Designing a minibinder for archaeal Spt5

The target is the archaeal transcription elongation factor Spt5.

Target sequence: MADEAAQQAIPKSAIFAVKTTANQERSVANLIAMVTRKENLDIRSVLVPEELKGYVLVESPMAEIVEDCIKNIPHAKAVVRGASSITEVQHFLAPKPTVTGISEGDIVELTAGPFKGEKARVKRIDEAKEEITVELSEAMVPIPVTVRGDIVRVLSKEETGAKK

Starting binder: EELSEEEIEEEVEEELEEVIEEMIEDGIDESKFKKNNKNGYSYARKILIEFAKKYKPKSMLFIFIAEKDGKKLTYEVNIPKLKKKN

The two are predicted to dock like this:
Amino acid sequence: MADEAAQQAIPKSAIFAVKTTANQERSVANLIAMVTRKENLDIRSVLVPEELKGYVLVESPMAEIVEDCIKNIPHAKAVVRGASSITEVQHFLAPKPTVTGISEGDIVELTAGPFKGEKARVKRIDEAKEEITVELSEAMVPIPVTVRGDIVRVLSKEETGAKK
Amino acid sequence: EELSEEEIEEEVEEELEEVIEEMIEDGIDESKFKKNNKNGYSYARKILIEFAKKYKPKSMLFIFIAEKDGKKLTYEVNIPKLKKKN
Repeated sequence: MADEAAQQAIPKSAIFAVKTTANQERSVANLIAMVTRKENLDIRSVLVPEELKGYVLVESPMAEIVEDCIKNIPHAKAVVRGASSITEVQHFLAPKPTVTGISEGDIVELTAGPFKGEKARVKRIDEAKEEITVELSEAMVPIPVTVRGDIVRVLSKEETGAKK
Repeated sequence: EELSEEEIEEEVEEELEEVIEEMIEDGIDESKFKKNNKNGYSYARKILIEFAKKYKPKSMLFIFIAEKDGKKLTYEVNIPKLKKKN
């Protein structure tokens, strides 16, 4: 059936997160656009917010189209499953609570800075500055380090009724 | 410095209007830019605005990919100053 005046239904768009190598987000986004042009893929937009590290948001009607696009793109790792609407993307991409949900005694992992990957116990929380003071778990001597709350991830909660 | 949600929406809309004019000069039909259009322009605009208002990133790169006469055209938007740093 030949061309019916280019009559195509425009499929409903969705947003997919593509995991990337850190600091390659803009490079991956530009390559997605280039591959889309070259292979005439149904990808409609690409969004790279500066503070979203390791991910690029891609608008397409189907995840399979995005998966096909990124298979030839270095630093593009995978389409994140379950990210198919703006509400789901917002939950995935919500800013980490800087100190909300962090309690004294919690075990956290430092996700940035010179101690990236280290585990530490939370000793003090400064909500006004959004900072926490932690003690590194591996040290033979407790070393207090004050870091921003947005560079930690809670690994385990310590249930405590103890006071300060 | 933080912009209000209304100021952020205005900033995003202003940048998008510049791109829309470029797309119209390239021959893309103006009807594709209506806010209720289900193509990439209206849905992407909604995502941009909602993300910017909620997360207030310092800036965003946004790439529109449009089609005219079977050919893909790409339009890049950098949306600066959603959150100024002093």

All structures and outcomes here are computed predictions rather than measurements.

Q: Consider N39H/L61I/F62V. Binder Asn39 touches target Ile10, while on the binder's first strand Leu61 meets target Arg26 and Val48, and Phe62 meets target Ser45 and Leu47. Does this raise, lower or preserve predicted binding?

A: It preserves it, so the starting binder remains the template. His39 only grazes target Arg44, and the two branched side chains keep target Arg26 and Leu47. Binder residue 61 still hydrogen-bonds backbone to backbone with target Val48, which may explain the tolerance.

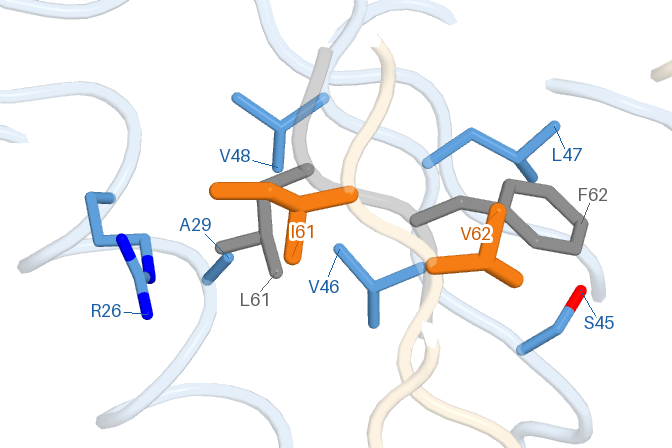
L61I/F62V near target Arg26, Leu47 and Val48, with old side chains gray, new ones orange and target residues blue. The close-ups each come from a single predicted structure, whose polar contacts are dashed; the discussion ignores those that don't recur across predictions.

Q: Binder Lys38 brushes target Ile10, loop residue Ser59 hydrogen-bonds to target Glu50, and second-strand Lys72 touches target Arg37, Asn40 and Leu41. Can K38W/S59R/K72H out-bind the template in the prediction?

A: No, it falls short. Trp38 reaches target Lys12 and His72 adds a hydrogen bond to target Asn40. However, Arg59 loses serine's side-chain bond and sits near target Arg26, where like charges probably repel.

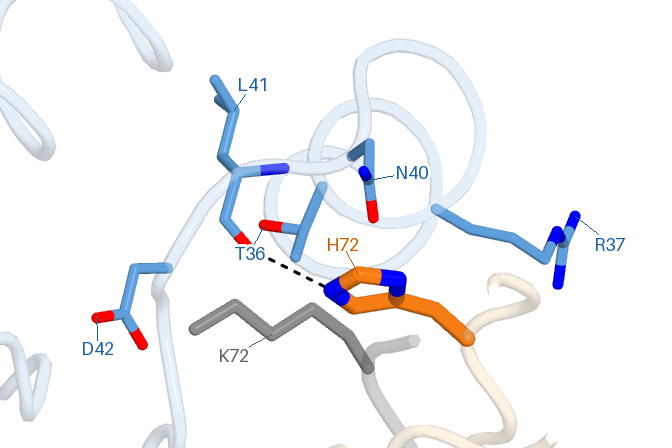
K72H beside target Thr36, Arg37, Asn40 and Leu41.

Q: Binder Lys38 and Leu48 hardly reach the target, while Leu61 rests against target Arg26 and Val48. Is predicted binding up, down or flat after K38R/L48A/L61M?

A: Flat, and the template stays. Arg38 and Ala48 make no lasting contact, and Met61, another flexible hydrophobic residue, reproduces leucine's contacts.

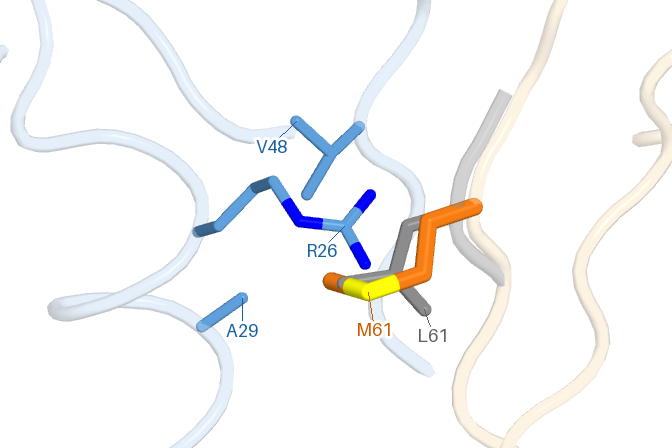
L61M beside target Arg26 and Val48.

Q: On the binder's second helix, Ala44 skims target Ser45 and Glu59, and Lys54 skims target Gln90. Binder Phe62 covers target Ser45 and Leu47. Should we expect A44S/K54E/F62M to boost binding?

A: Yes, a boost is predicted, and this design becomes the template. Ser44 hydrogen-bonds to target Glu59, Glu54 settles against target Gln90, and Met62 keeps phenylalanine's partners. A small hydroxyl suits a nearby carboxylate, though the three edits share the credit.

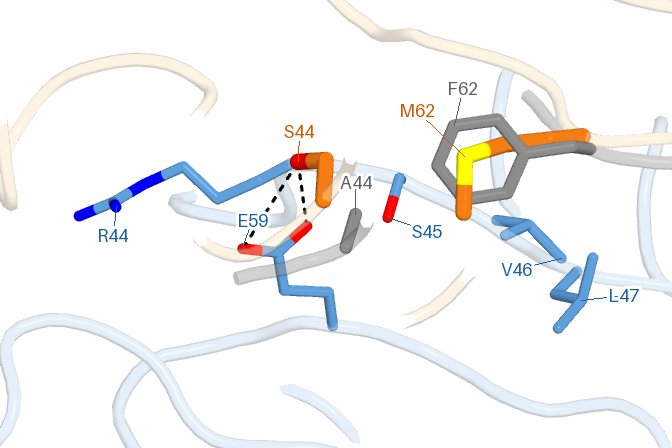
F62M/A44S near target Ser45, Leu47 and Glu59.

Q: Binder Ser44 bonds to target Glu59, Ile47 contacts target Ile15, Glu59 and Ile86, and Lys56 grazes target Glu51. Could S44I/I47K/K56R give a tighter predicted hold?

A: No, a looser one. Ile44 touches target Glu59 but cannot hydrogen-bond with its side chain, Lys47 retains only target Ile86, and Arg56 stays peripheral. Losing a polar pairing while putting charge on a hydrophobic patch is the likely cost.

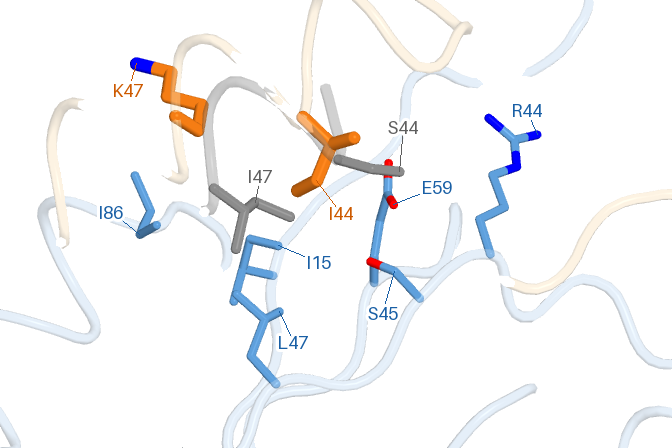
I47K/S44I near target Ile15, Glu59 and Ile86.

Q: Consider L48F/Y55M/K72D. Binder Leu48 skims target Leu47, Tyr55 lightly touches target Pro49 and Leu93, and Lys72 lies along target Arg37 and Asn40, bonding to the backbone of target Leu41. Does predicted binding rise, fall or hold?

A: It falls sharply. Phe48 gains target Leu47 and Met55 meets target Gln90, but Asp72 keeps only Arg37 and loses its hydrogen bonds. Aspartate may be too short here, and its carboxylate cannot donate to a backbone carbonyl.

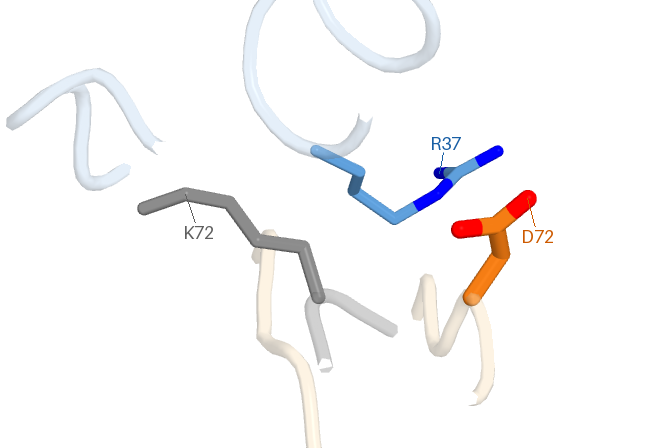
K72D beside target Arg37, with the old binder laid onto the new pose.

Q: Binder Ile47 touches target Ile15, Glu59 and Ile86; Phe51 lies among target Leu47, Leu57, Val89 and Gln90; and Ile63 covers target Ala29 and Ala33. Can I47V/F51Q/I63M out-bind the template in the model?

A: No, it falls far short. Val47 reaches only target Ile15, Gln51 shifts to target Ser85 and Ile86, and Met63 trades target Ala33 for Val46. Smaller or more polar helix residues probably leave the hydrophobic patch poorly covered.

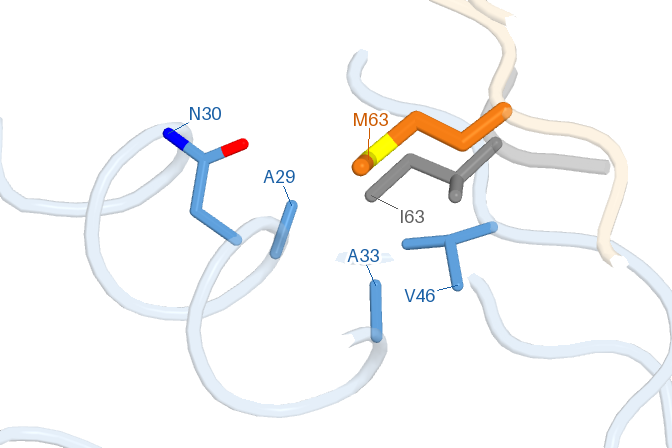
I63M near target Ala29, Ala33 and Val46, with the old binder laid onto the new pose.

Q: Binder Ser44 pairs with target Glu59, Leu48 barely meets target Leu47, and Phe51 fills the patch around target Leu47 and Leu57. Up, down or flat: predicted binding after S44V/L48F/F51L?

A: Down. Val44 gives up the hydrogen bond and Leu51 only brushes the patch. Phe48 does reach target Leu47, but a ring there apparently cannot make up for these losses.

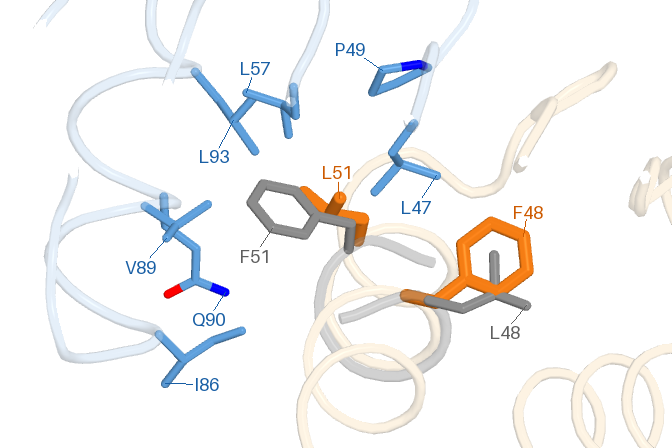
F51L/L48F near target Leu47, Pro49 and Leu57.

Q: In the binder's loop, Pro57 grazes target Glu51, and Lys58 touches target Glu50 and bonds to Glu51 through its backbone. Binder Lys72 bonds to target Arg37 and Leu41. Should we expect P57A/K58E/K72E to boost binding?

A: No, a steep decline is predicted. Ala57 and Glu58 only skim target Glu51, and an acid may be unwelcome beside two target glutamates. Glu72 still touches target Arg37 and Asn40, but loses its hydrogen bonds and forms no salt bridge.

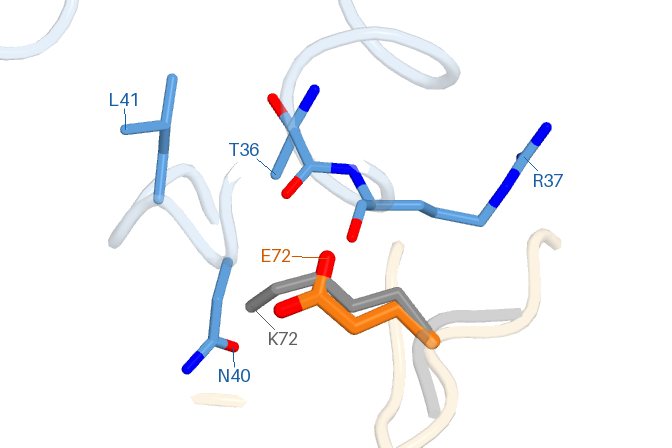
K72E near target Arg37, Asn40 and Leu41, with the old binder laid onto the new pose.

Q: Binder Tyr43 spans target Ser13, Ala14, Glu59 and Ile86, Pro57 brushes target Glu51, and Ile63 sits on target Ala29 and Ala33. Could Y43E/P57Y/I63M tighten the modelled hold?

A: No, it is much looser. Glu43 keeps only target Ser13, Tyr57 finds no partner, and Met63 swaps target Ala33 for Asn30. Replacing a broad ring with an acid near target Glu59 is a plausible cause.

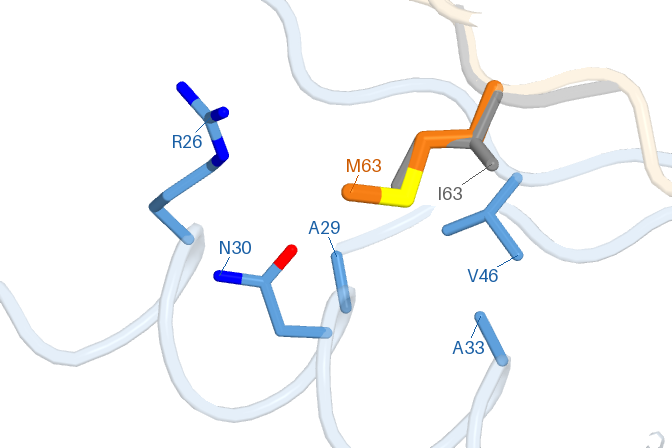
I63M near target Ala29, Asn30 and Ala33.

Q: Consider Y43F/K56I/E76Q. Binder Tyr43 reaches from target Ser13 to Ile86, while Lys56 and Glu76 skim target Glu51 and Asn30, respectively. Does this raise, lower or preserve predicted binding?

A: It lowers it. Phe43 keeps its other partners but loses target Ile86, Ile56 makes no stable contact, and Gln76 remains marginal. Tyrosine's hydroxyl may help seat the ring, though these modest changes explain little.

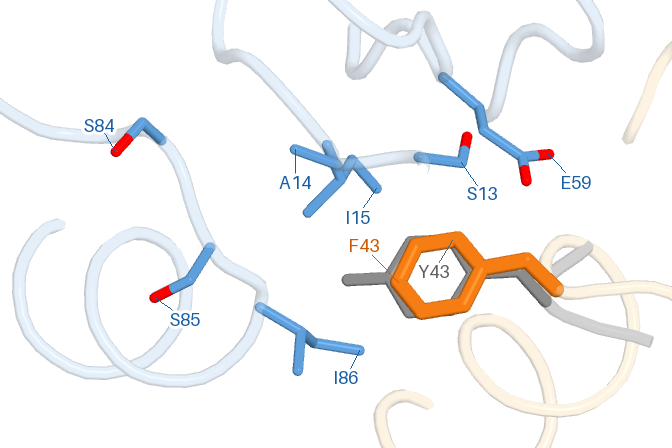
Y43F near target Ser13, Ala14, Glu59 and Ile86.

Q: Binder Glu50 touches target Ile86 and bonds to Gln90, while binder Phe64 and Glu76 graze target Arg44 and Asn30, respectively. Can E50W/F64S/E76K beat the template's predicted binding?

A: No, it comes up short. Trp50 lands on target Gln90 and Ala94, Ser64 stays marginal, and Lys76 bonds to target Asn30. Meanwhile binder Phe51 loses target Leu47 and Val89, so the bulky tryptophan may be displacing its neighbour.

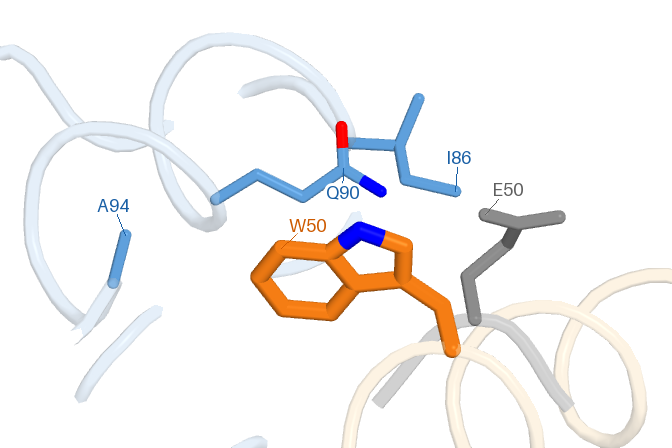
E50W near target Ile86, Gln90 and Ala94.

Q: Binder Phe51 contacts target Leu47, Leu57, Val89 and Gln90, Leu61 leans on target Arg26, and Lys72 lies along target Arg37 and Asn40. Is predicted binding up, down or flat after F51Y/L61D/K72Q?

A: Far down, although Asp61 forms a salt bridge with target Arg26 and Gln72 adds a hydrogen bond to target Asn40. Tyr51 shifts to target Pro49 and Ile86, perhaps because its hydroxyl suits the greasy patch poorly. The new polar bonds seem not to repay the lost hydrophobic cover.

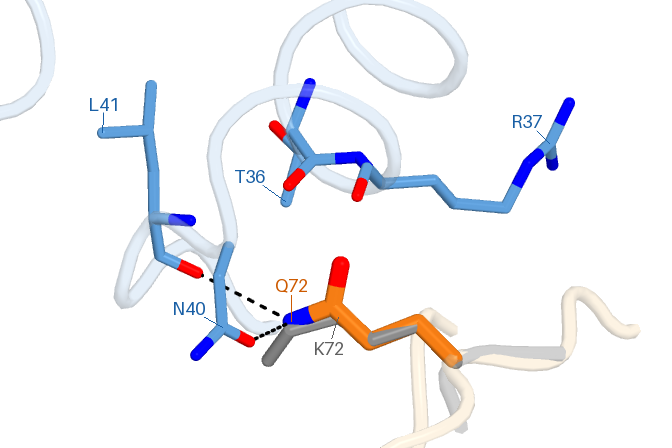
K72Q beside target Thr36, Arg37, Asn40 and Leu41.

Q: Binder Ile47 meets target Ile15, Glu59 and Ile86, Ser59 bonds to target Glu50, and Ile63 covers target Ala29 and Ala33. Should we expect a boost from I47L/S59A/I63M?

A: No, a decline is predicted. Leu47 loses target Glu59, Ala59 keeps only its backbone pairing and packing with target Glu50, and Met63 again leaves target Ala33. The missing hydroxyl and the poorer fit at binder position 63 may both matter.

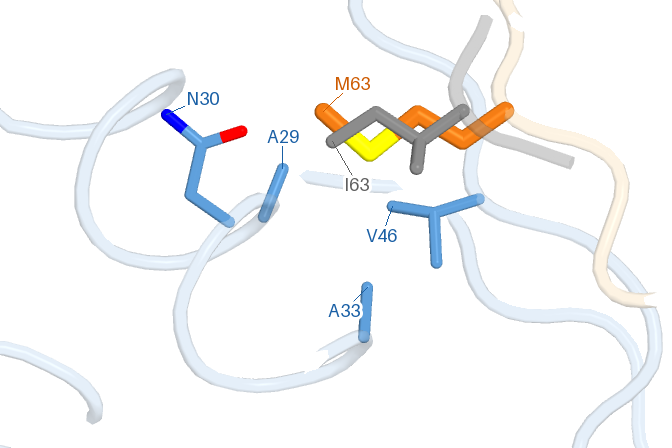
I63M beside target Ala29, Asn30 and Ala33.

Q: Binder Ile47 touches target Ile15, Glu59 and Ile86, Leu61 rests on target Arg26, and Met62 covers target Ser45 and Leu47. Could I47F/L61F/M62F give a tighter predicted hold?

A: Yes, a tighter hold, and this design becomes the template. Phe47 bridges target Ile15, Leu47, Leu57 and Ile86. Phe61 spreads over target Arg26, Asn30 and Val48, and the restored Phe62 adds target Val46. Together the rings probably bury more nonpolar surface.

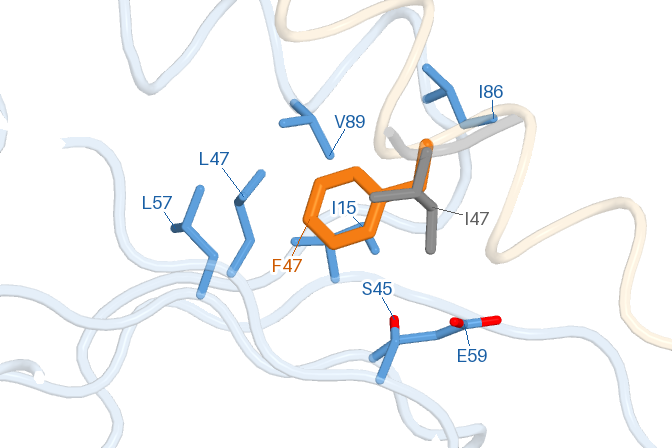
I47F among target Ile15, Leu47, Leu57 and Ile86.

Q: Consider G40Y/Y41F/Y55F. Binder Gly40 and Tyr41 make no lasting target contact, while Tyr55 now bonds to the backbone of target Gln90 and touches Leu93 and Ala94. Does predicted binding rise, fall or hold?

A: It falls. Phe55 only rests on target Gln90, suggesting that the hydroxyl anchored the ring. Tyr40 and Phe41 stay off the target, but could affect the binder's own shape.

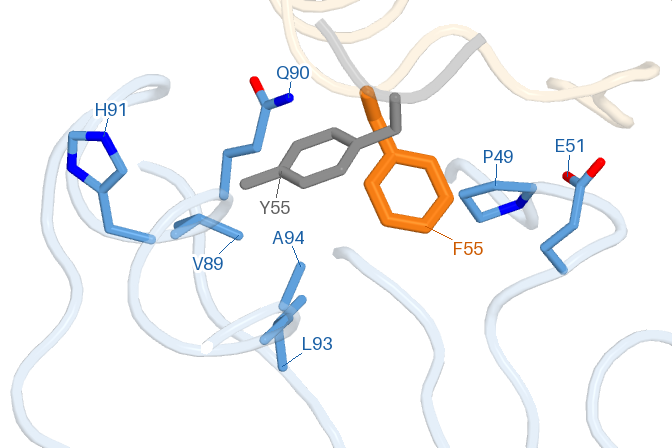
Y55F near target Gln90, Leu93 and Ala94.

Q: Binder Ser44 bonds to target Glu59, Pro57 skims target Pro49 and Glu51, and Phe61 covers target Arg26, Asn30 and Val48. Can S44Q/P57K/F61L out-bind the template in the prediction?

A: No, it falls far short. The longer Gln44 bonds to the backbone of target Arg44 instead, Lys57 finds no partner, and Leu61 keeps only target Val48. Lost ring coverage, the redirected bond and a floppier loop could all contribute.

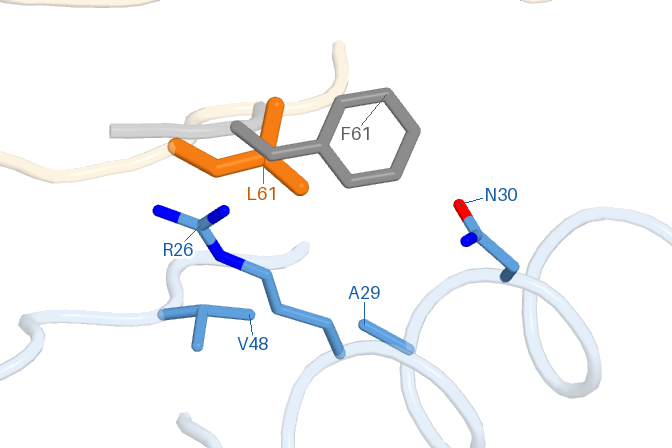
F61L near target Arg26, Asn30 and Val48.

Q: Binder Glu50 touches target Ile86, Ser59 bonds to target Glu50, and Phe62 spans target Ser45, Val46 and Leu47. Up, down or flat: predicted binding after E50M/S59L/F62V?

A: Far down. Met50 keeps target Ile86, Leu59 loses the side-chain bond to target Glu50, and Val62 reaches only target Leu47. Valine was tolerated in the first design, so the missing serine hydroxyl is the likelier culprit.

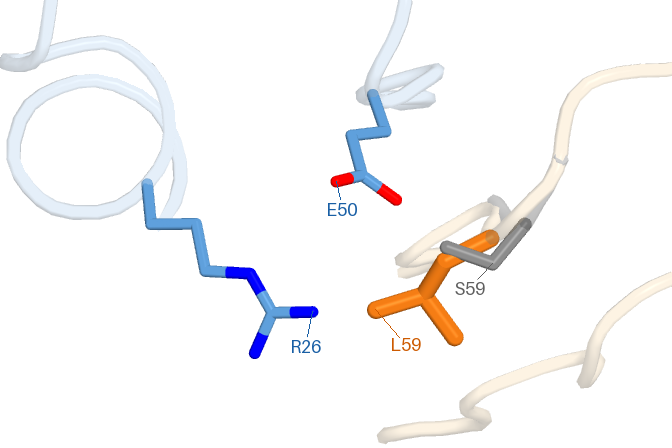
S59L near target Arg26 and Glu50.

The best design is the last template, which carries A44S/I47F/K54E/L61F, with Phe62 back as it began. It is predicted to bind far better than the starting binder, with a confidently modelled interface.

Final binder: EELSEEEIEEEVEEELEEVIEEMIEDGIDESKFKKNNKNGYSYSRKFLIEFAKEYKPKSMFFIFIAEKDGKKLTYEVNIPKLKKKN

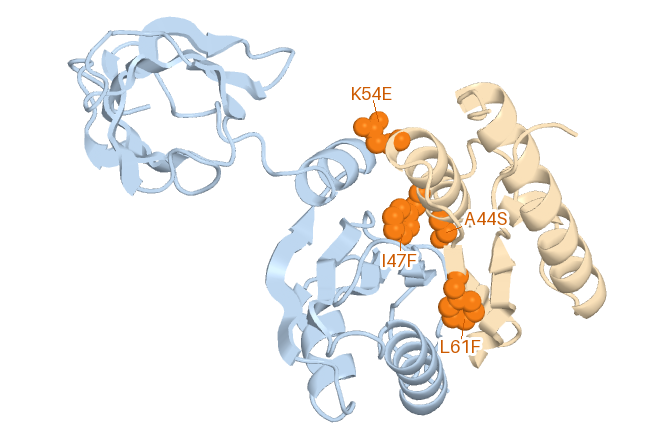
The final complex, with the target pale blue, the binder pale orange and side chains that differ from the start as orange spheres.

What does Spt5 want from a binder? The predictions favor a strand whose residues 59, 61, 63 and 65 pair backbone to backbone with target Glu50, Val48, Val46 and Arg44, with phenylalanines at binder positions 61 and 62 and isoleucine at 63. Alongside it, they favor a helix that sets Phe47 and Phe51 on the hydrophobic patch around target Leu47 and Leu57, flanked by binder Tyr43 and Tyr55.

The favored polar anchors are binder Ser44 for target Glu59, Ser59 for target Glu50, and Lys72 for the backbone of target Leu41. Since edits always come in groups, each preference is an inference. Still, the predictions argue against replacing these anchors, shrinking the helix rings or adding polarity to the patch, placing methionine at binder position 63, or trading hydrophobic packing for a salt bridge.